Designing an antibody against a DUF5615 protein

A tyrosine on a surface loop is the landmark of this site, with several acidic side chains nearby. It belongs to a DUF5615 domain-containing protein from Candidatus Portnoybacteria, and the binder is an antibody Fv. All structures and binding effects here come from a computer model's assessment of the interface, not from measurement.

The target, possibly one domain of the full protein: MKGFIADENIAPIVIKTLRDKGFDVLGIGENKFYAMNDEEILKLAEKQKRIIITHDKDFGNLIHQFHQKHRGVILLRLRDQSPQNVIRYLIPFLKKFKLKKLEDKLIIIREGVVKIL

The starting antibody: VH: DVQLQESGPSLVKPSQTLSLTCSVTGDIRYAKRLSWIRKFPGNRLEYMGYVLRYYGPLYNPSLKSRISITRDTSKNQYYLDLNSVTTEDTATYYCANRHLTYWGQGTLVTVSA VL: DIVLTQSPATLSVTPGNSVSLSCRASQSVSRLLHWYQQKSHESPRLLIKYASTLESGIPSRFRGRGRGTRFRLSINSVETEDFGMYFCQQSKQFPPTFGGGTKLEIK

Backbone model:
């Protein structure tokens, strides 16, 4: 397990905070991978053994409906999607769980609730 | 839900720059990527490009030298500039979100002398 | 660019009958093919995403199927409100492209 991929909707400060906590993050927006579709992002994450972090619930639909291969997905379903609120809920969750235990899981994070599927 | 609305001139002369604004209201979480699409007479649709909230734009290569898509996140507004227009740029212009789920009502722009 | 070819260009139907519309891609788009309806003086309305997933609020008489290069949109028991233009759109390769449309009209 190498780390994470953050899709283009994850704020730069969230990525920086993850890196400051020692996580290896590949940012889709930072690398200007603007033409990559969701299937291509899934393939990259699978190849590089990275967990995807995204706000996009349609991304989860691709995984469930079509059984797309993945190394894990964290779906942020917060009512307040501000970067500060993402940090508030994402960082404590990642400190509590080893990356190995999140591998191949669909993780849905809401304020005060985490589902691991 | 999010509401999108295009605004700008309905008539532009050839060789000028077509400039449109997309105003976003409601739940702005649905508008982190803002796309521009146009529909020509005869029902042909063309995806023009997009811009992201945190990152730069991507343009349809067919328009790359003429198109600019920018944003003002403090106003929740997105802008389309299309330079050096011709009559072939006459179309209805739409803005839409990332998944093309929410569309503005569209604005017809006629390019005529 | 990926070319989407829709057929037929026009489809005349009596309300109550069922229809099927075709969209063919010049190369595989996997399941990244979406269907829109556009009535006169309205914006496009998303009907089906990812080939077969019905968008929230869309009647169950609409059904999408297909993968790769061949896709169909079916409308069971067409209602008068269904008449208008139908477009397919691919999101496999940037730029996204649209089909030329099928006009569904009253027979």
């Amino acid at each position: 397990m190498k780390g994470f991929i953050a899709d283009e909707n994850i704020a730069p400060i969230v990525i920086k905070t993850l890196r400051d906590k020692g996580f290896d993050v590949l940012g889709i927006g930072e690398n200007k991978f603007y033409a990559m579709n969701d299937e291509e992002i899934l393939k990259l994450a699978e190849k590089q053994k990275r967990i995807i972090i995204t706000h996009d619930k349609d991304f989860g639909n691709l995984i469930h409906q079509f059984h797309q291969k993945h190394r894990g997905v964290i779906l942020l379903r917060l009512r307040d999607q501000s970067p500060q609120n993402v940090i508030r809920y994402l960082i404590p969750f990642l400190k509590k769980f080893k990356l190995k235990k999140l591998e191949d899981k669909l993780i849905i994070i809401r304020e005060g609730v985490v589902k691991i599927l | 839900d999010v509401q999108l609305q295009e605004s700008g001139p309905s008539l532009v002369k050839p060789s000028q720059t077509l400039s449109l604004t997309c105003s976003v209201t409601g739940d702005i979480r649905y508008a982190k990527r803002l796309s521009w699409i146009r529909k020509f007479p005869g029902n042909r649709l063309e995806y023009m490009g997009y811009v992201l909230r945190y990152y730069g734009p991507l343009y349809n290569p067919s328009l790359k030298s003429r198109i600019s898509i920018t944003r003002d996140t403090s106003k929740n507004q997105y802008y389309l500039d299309l330079n050096s227009v011709t009559t072939e740029d006459t179309a209805t212009y739409y803005c839409a979100n990332r998944h093309l789920t929410y569309w503005g009502q569209g604005t017809l722009v006629t390019v005529s002398a | 660019d990926i070319v989407l070819t829709q057929s037929p260009a026009t489809l005349s139907v009596t309300p109550g009958n069922s229809v099927s519309l075709s969209c063919r891609a010049s190369q595989s788009v996997s399941r990244l093919l979406h269907w829109y309806q556009q009535k006169s003086h309205e914006s496009p309305r998303l009907l089906i995403k990812y080939a077969s997933t019905l968008e929230s609020g869309i009647p169950s008489r609409f059904r999408g199927r297909g993968r790769g290069t061949r896709f169909r949109l079916s409308i069971n028991s067409v209602e008068t409100e269904d008449f208008g233009m139908y477009f397919c759109q691919q999101s496999k390769q940037f730029p996204p492209t649209f089909g030329g449309g099928t006009k569904l009209e009253i027979k």

Numbering is sequential along each chain. Antibody residues are marked VH or VL, and unmarked residues are the target's. At the start, VH CDR-H2 lies against the landmark, Tyr34, and the stretch from Glu8 to Pro12. VH CDR-H3 faces Asp38, Asp56 and Asp58, while VL covers Glu39 and the helix bearing Leu62, Gln65 and Phe66. Each design is built from the best design so far and compared with it.

1. VH Y50W/Y55K changes two CDR-H2 tyrosines. VH Tyr50 hydrogen-bonds to the Tyr34 backbone, and VH Tyr55 touches Glu8, Pro12, Gly29, Glu30 and Tyr34. The design underperforms badly in silico and is dropped. Both new side chains touch only Tyr34, and the hydrogen bonds to it from VH positions 50 and 56 disappear. Lysine probably cannot cover the surface that a flat ring does, though the bulky tryptophan may share the blame.

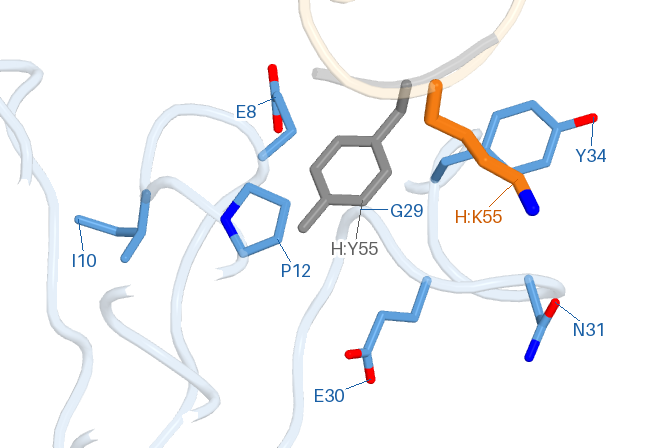
VH Y55K near Glu8, Pro12, Glu30 and Tyr34, with the old side chain gray, the new one orange and target residues blue, as in all the close-ups. The close-ups each come from a single predicted structure, whose polar contacts are dashed; a bond that most other predictions lack is treated as absent in the text.

2. VH Y50V/P57L replaces the same VH Tyr50, along with a proline that only grazes Tyr34. The calculation shows no clear preference, so the starting design stays. VH Val50 makes no lasting contact, VH Leu57 remains marginal, and VH Gly56 loses its hydrogen bond. VH Arg98 picks up a bond to the Tyr34 backbone, which may compensate.

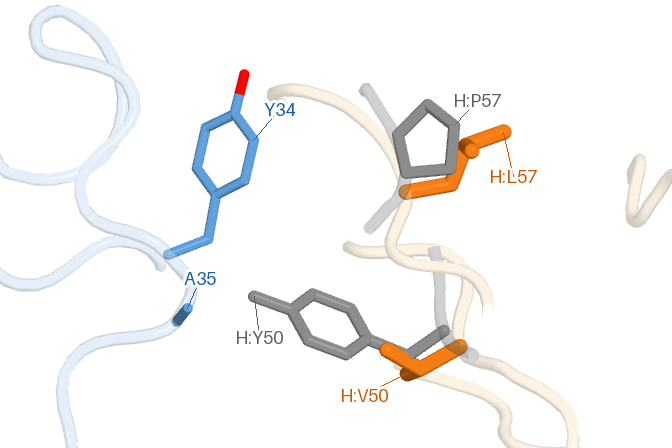
VH Y50V/P57L beside Tyr34 and Ala35.

3. VL K92R alters a CDR-L3 lysine that forms a salt bridge with Glu39 and bonds to Asn37 through its backbone. The design scores about level and is not kept. Arginine retains the backbone bond and pairs with Glu40 instead, apparently an even trade between neighboring acids.

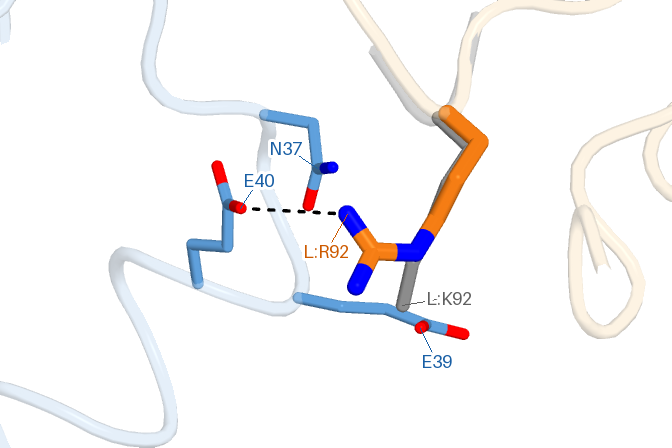
VL K92R with Asn37, Glu39 and Glu40.

4. VH L58I swaps a CDR-H2 leucine resting against Tyr34 and Ala35 for its isomer. This is predicted to weaken binding, and the leucine stays. Isoleucine keeps Tyr34 but loses Ala35, and the VH Gly56 hydrogen bond goes too. Branching closer to the backbone probably makes a poorer fit against this loop.

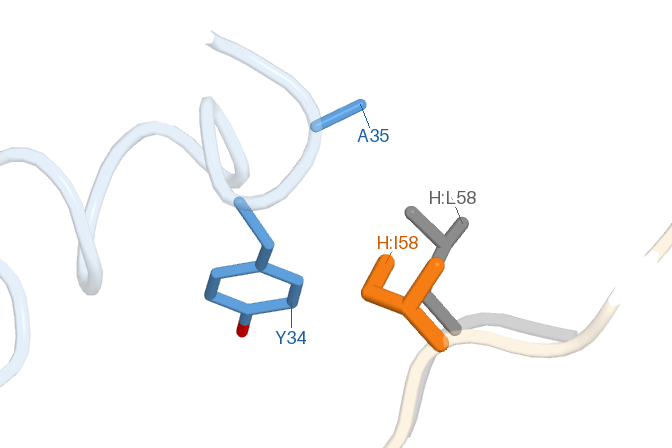
VH L58I next to Tyr34 and Ala35.

5. VH R98K/VL R31F replaces two arginines. The first, in CDR-H3, forms salt bridges with Glu8, Asp38 and Asp56, and the second, in CDR-L1, touches Phe66. The pair outperforms the start in silico and becomes the best design so far. VH Lys98 keeps those salt bridges, while VL Phe31 reaches Leu62, Phe66 and Gln68. A nonpolar side chain plausibly suits that greasy patch better than a charged one, but neither edit is tested alone.

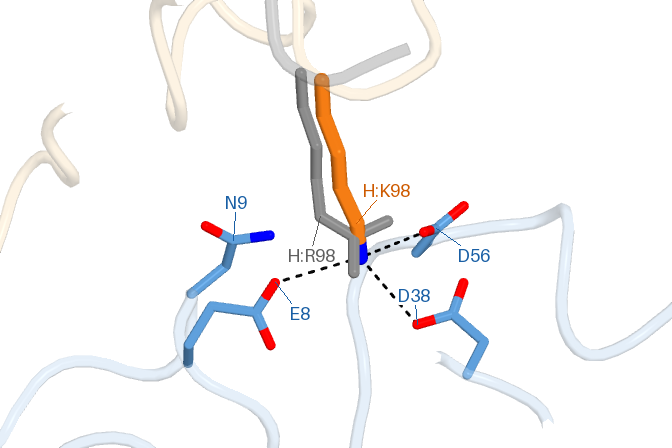
VH R98K among Glu8, Asn9, Asp38 and Asp56.

6. VH Y54V/VL Y50F edits a tyrosine in each chain. VH Tyr54 lies along Asn9, Ile10, Ala11 and Pro12, while VL Tyr50 hydrogen-bonds to Asp58 and touches Leu62 and Phe66. The calculation strongly disfavors the design, which is discarded. The model cannot place the antibody reliably, so there are no new contacts to read. Valine gives up a broad ring and phenylalanine a hydroxyl, and either loss could matter.

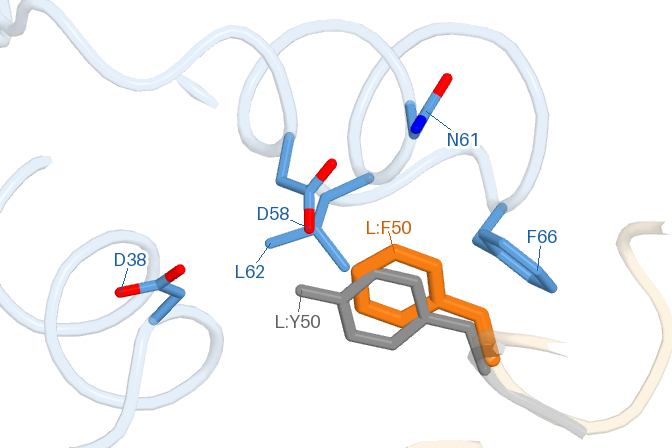
VL Y50F, laid onto the earlier design's pose, near Asp58, Asn61, Leu62 and Phe66.

7. VH I28L/VL T53V combines a CDR-H1 residue that has no steady contact and a CDR-L2 threonine that hydrogen-bonds to Gln65. The edits are predicted to strengthen binding, and both carry forward. VH Leu28 still stays clear of the target. VL Val53 gives up the hydrogen bond but sits against Gln65 and Phe66, and VL Tyr50 now reaches Asn61. Extra nonpolar contact with the helix is a likely explanation, though an indirect effect of VH Leu28 remains possible.

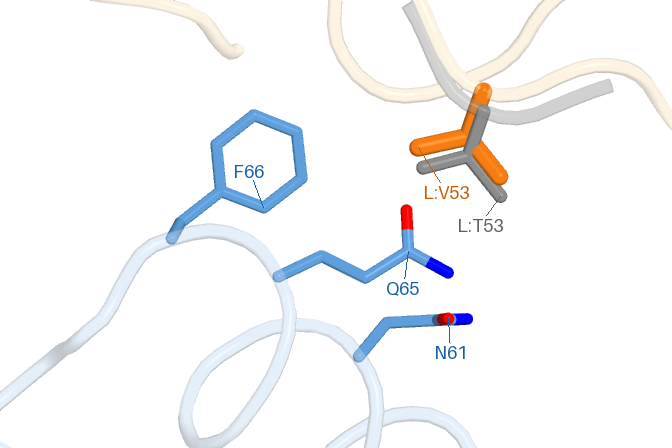
VL T53V beside Asn61, Gln65 and Phe66.

8. VH K32Y changes a CDR-H1 lysine that touches Asn9, His55 and Gln81. It scores above the best design so far and takes its place. Tyrosine keeps Asn9 and His55 and hydrogen-bonds to Gln81, although VH Lys98 loses its bridge to Glu8. A rigid ring with a polar tip seems to fill this polar niche better than a flexible, charged chain.

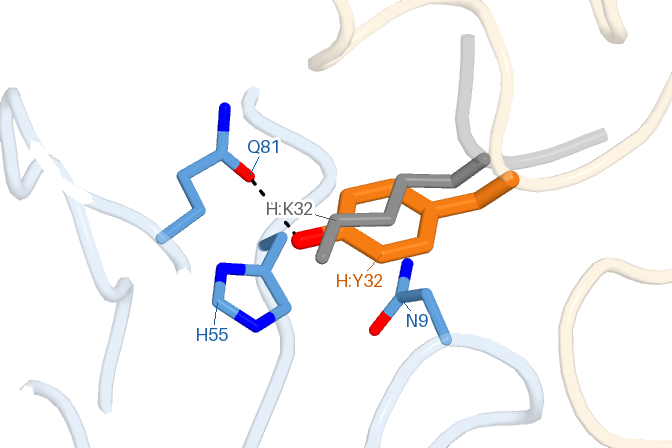
VH K32Y with Asn9, His55 and Gln81.

9. VH L28I/R33I restores the original isoleucine at a position with no steady contact and replaces the CDR-H1 arginine paired with Glu8. The design scores far below the best design so far and is set aside. Neither isoleucine holds on to the target. VH Lys98 regains Glu8, evidently without making up the difference. The lost arginine salt bridge is the likelier cause, but the reversal may contribute.

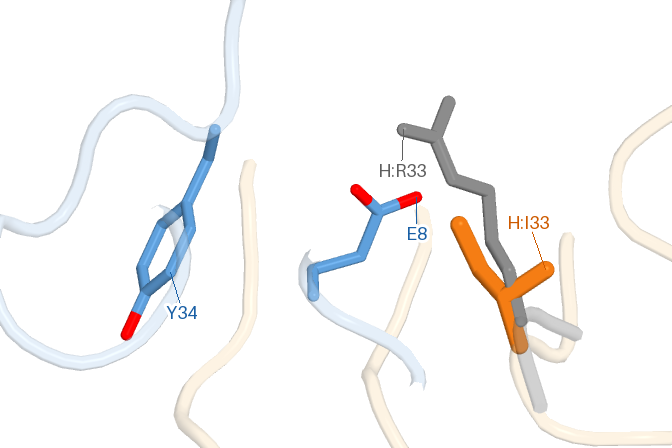
VH R33I near Glu8 and Tyr34.

10. VH Y55F removes the hydroxyl from a tyrosine that now bonds to the Ile10 backbone and touches Pro12, Gly29, Glu30 and Tyr34. Predicted binding is essentially unchanged, and the tyrosine is retained. Phenylalanine loses the hydrogen bond, keeps the other contacts and adds Glu8. Taken with design 1, this suggests that the ring matters more than the hydroxyl.

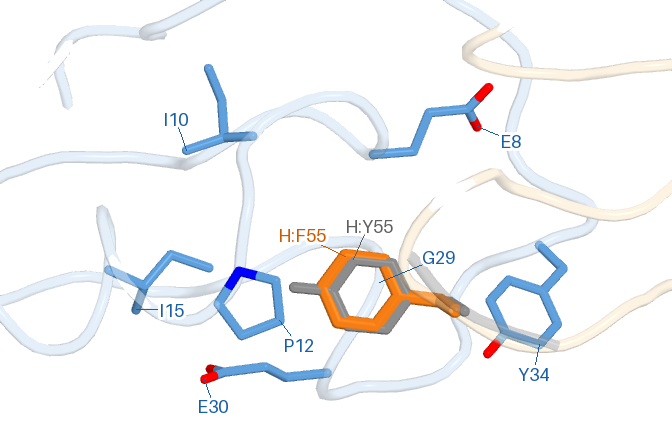
VH Y55F amid Glu8, Ile10, Pro12, Gly29, Glu30 and Tyr34.

11. VH Y50T/G56L changes two CDR-H2 residues that hydrogen-bond to Tyr34, the glycine doing so through its backbone. Binding is predicted to weaken sharply, so neither edit is kept. VH Thr50 loses contact, VH Leu56 hardly reaches Tyr34, and VH Tyr55 slips off Pro12 and Glu30. Design 2 tolerates a small residue at VH position 50, so suspicion falls on replacing the glycine, which may let the loop adopt a shape that other residues resist.

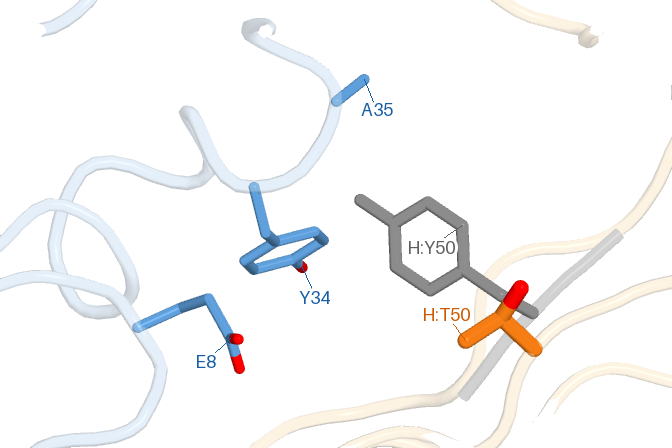
VH Y50T near Glu8, Tyr34 and Ala35.

12. VH Y54G removes the side chain that runs along Asn9 to Pro12. The design underperforms by a wide margin in silico and is dropped. Glycine merely brushes Pro12, and VH Tyr32 loses His55. This single edit shows how much the prediction depends on VH Tyr54, probably for the surface its ring covers. That loss could also account for design 6.

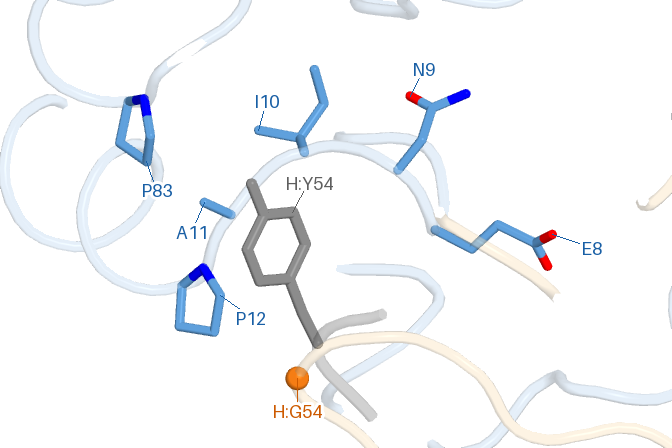
VH Y54G beside Asn9, Ile10, Ala11 and Pro12.

13. VH Y32N/G56I replaces the tyrosine that meets Asn9, His55 and Gln81, and the glycine bonded to Tyr34. The calculation disfavors the pair, and it is not adopted. VH Asn32 keeps Asn9 and the Gln81 hydrogen bond but misses His55. VH Ile56 touches Tyr34 without the backbone bond, while VH Tyr50 and VH Tyr55 no longer rest against that residue. The smaller side chain, a disturbed CDR-H2 or both could be responsible.

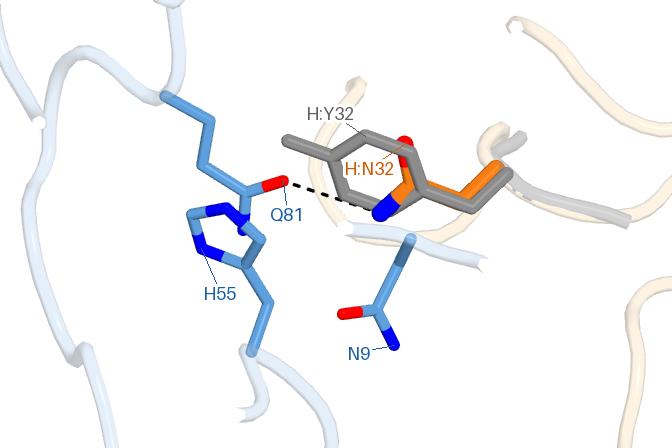
VH Y32N with Asn9, His55 and Gln81.

14. VH R29H/VL S30K alters a CDR-H1 arginine that touches Gln81 and lies near the like-charged Arg77, plus a CDR-L1 serine bonded to Glu39. The design performs about equally in silico and is not carried forward. VH His29 touches Arg77 and hydrogen-bonds to Gln81. VL Lys30 forms a salt bridge with Glu39 but sits near Lys43, while VL Lys92 loses both of those interactions. The lysines seem simply to trade roles, and the histidine's new bonds bring no evident net gain.

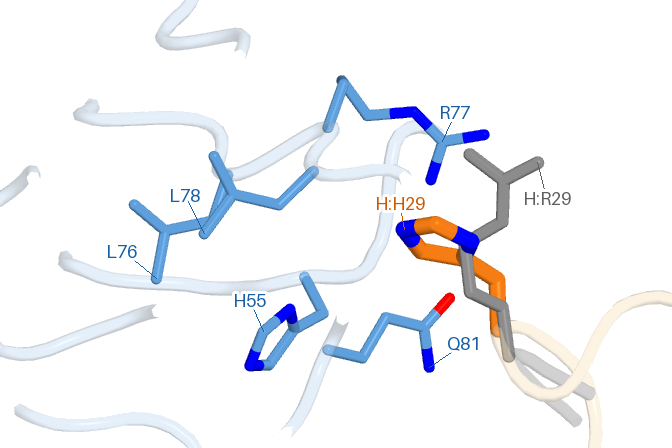
VH R29H near Arg77, Leu78 and Gln81.

15. VH R29P/VL F31T changes that arginine beside Gln81 and the phenylalanine that meets Leu62, Phe66 and Gln68. It scores below the best design so far and is discarded. VH Pro29 makes no lasting contact, and VL Thr31 keeps only Phe66. Proline may distort CDR-H1, or threonine may be too small and polar for the patch.

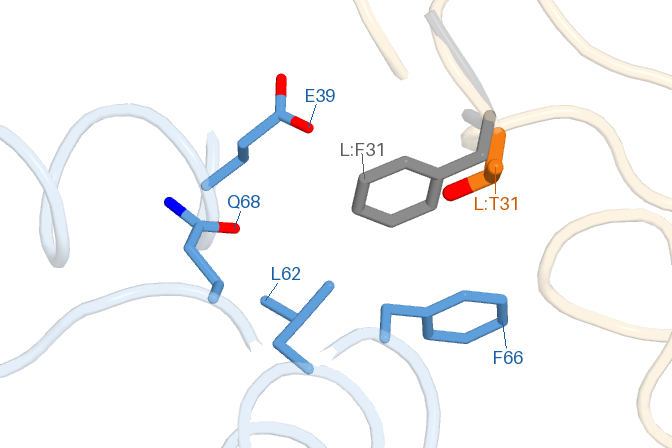
VL F31T near Leu62, Phe66 and Gln68.

16. VL F31I replaces the same phenylalanine, with its Leu62, Phe66 and Gln68 contacts, by an aliphatic residue. The calculation finds little difference, and phenylalanine stays. Like threonine, isoleucine touches only Phe66, so losing Leu62 and Gln68 is unlikely by itself to explain design 15. A nonpolar side chain against Phe66 appears sufficient.

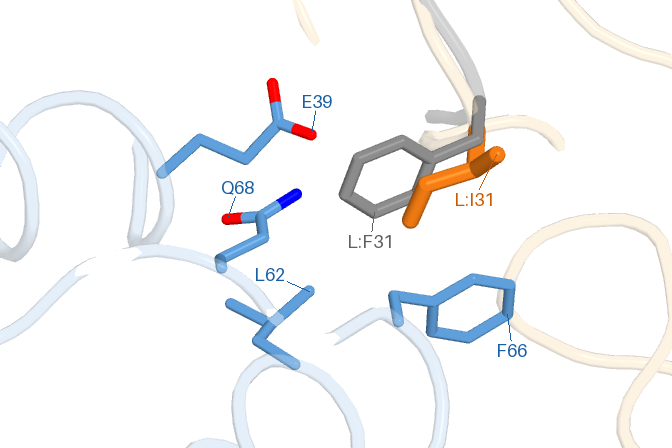
VL F31I near Leu62, Phe66 and Gln68.

The overall best is design 8, which carries VH I28L/K32Y/R98K and VL R31F/T53V. It scores far above the start, and its interface is predicted with confidence.

Its sequence: VH: DVQLQESGPSLVKPSQTLSLTCSVTGDLRYAYRLSWIRKFPGNRLEYMGYVLRYYGPLYNPSLKSRISITRDTSKNQYYLDLNSVTTEDTATYYCANKHLTYWGQGTLVTVSA VL: DIVLTQSPATLSVTPGNSVSLSCRASQSVSFLLHWYQQKSHESPRLLIKYASVLESGIPSRFRGRGRGTRFRLSINSVETEDFGMYFCQQSKQFPPTFGGGTKLEIK

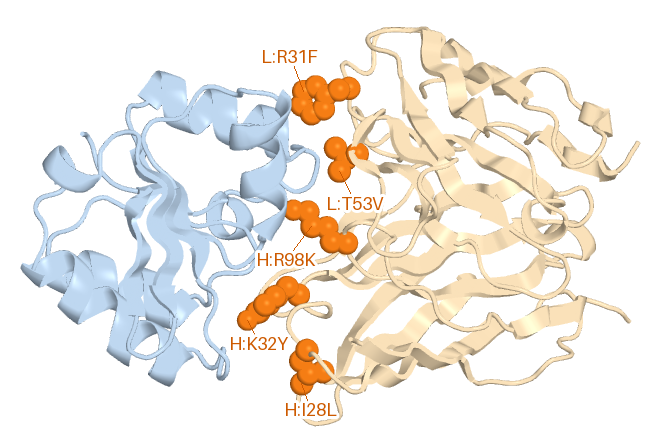
The final complex, with the target pale blue, the antibody pale orange and side chains that differ from the start shown as orange spheres.

The predictions favor an aromatic VH surface around Tyr34 and the Glu8 to Pro12 stretch. Single edits support tyrosine at VH 54, tyrosine at VH 32 against Asn9, His55 and Gln81, and leucine at VH 58 against Tyr34 and Ala35. Either tyrosine or phenylalanine serves at VH 55. Paired edits suggest, less firmly, keeping glycine at VH 56 and arginine at VH 33 opposite Glu8.

Elsewhere, the favored design meets the target's acids with lysines, at VH 98 for Asp38 and Asp56 and at VL 92 for Glu39, where arginine does about as well by reaching Glu40. Around Phe66, the predictions lean toward nonpolar residues: phenylalanine or isoleucine at VL 31 and valine at VL 53, alongside the retained VL Tyr50.

The calculation argues against stripping the rings from VH 54 and 55, putting a bulky residue at VH 56, switching VH 58 to isoleucine or leaving VH 33 uncharged. Added hydrogen bonds or salt bridges at VH 29 and VL 30 bring no predicted gain when tried together.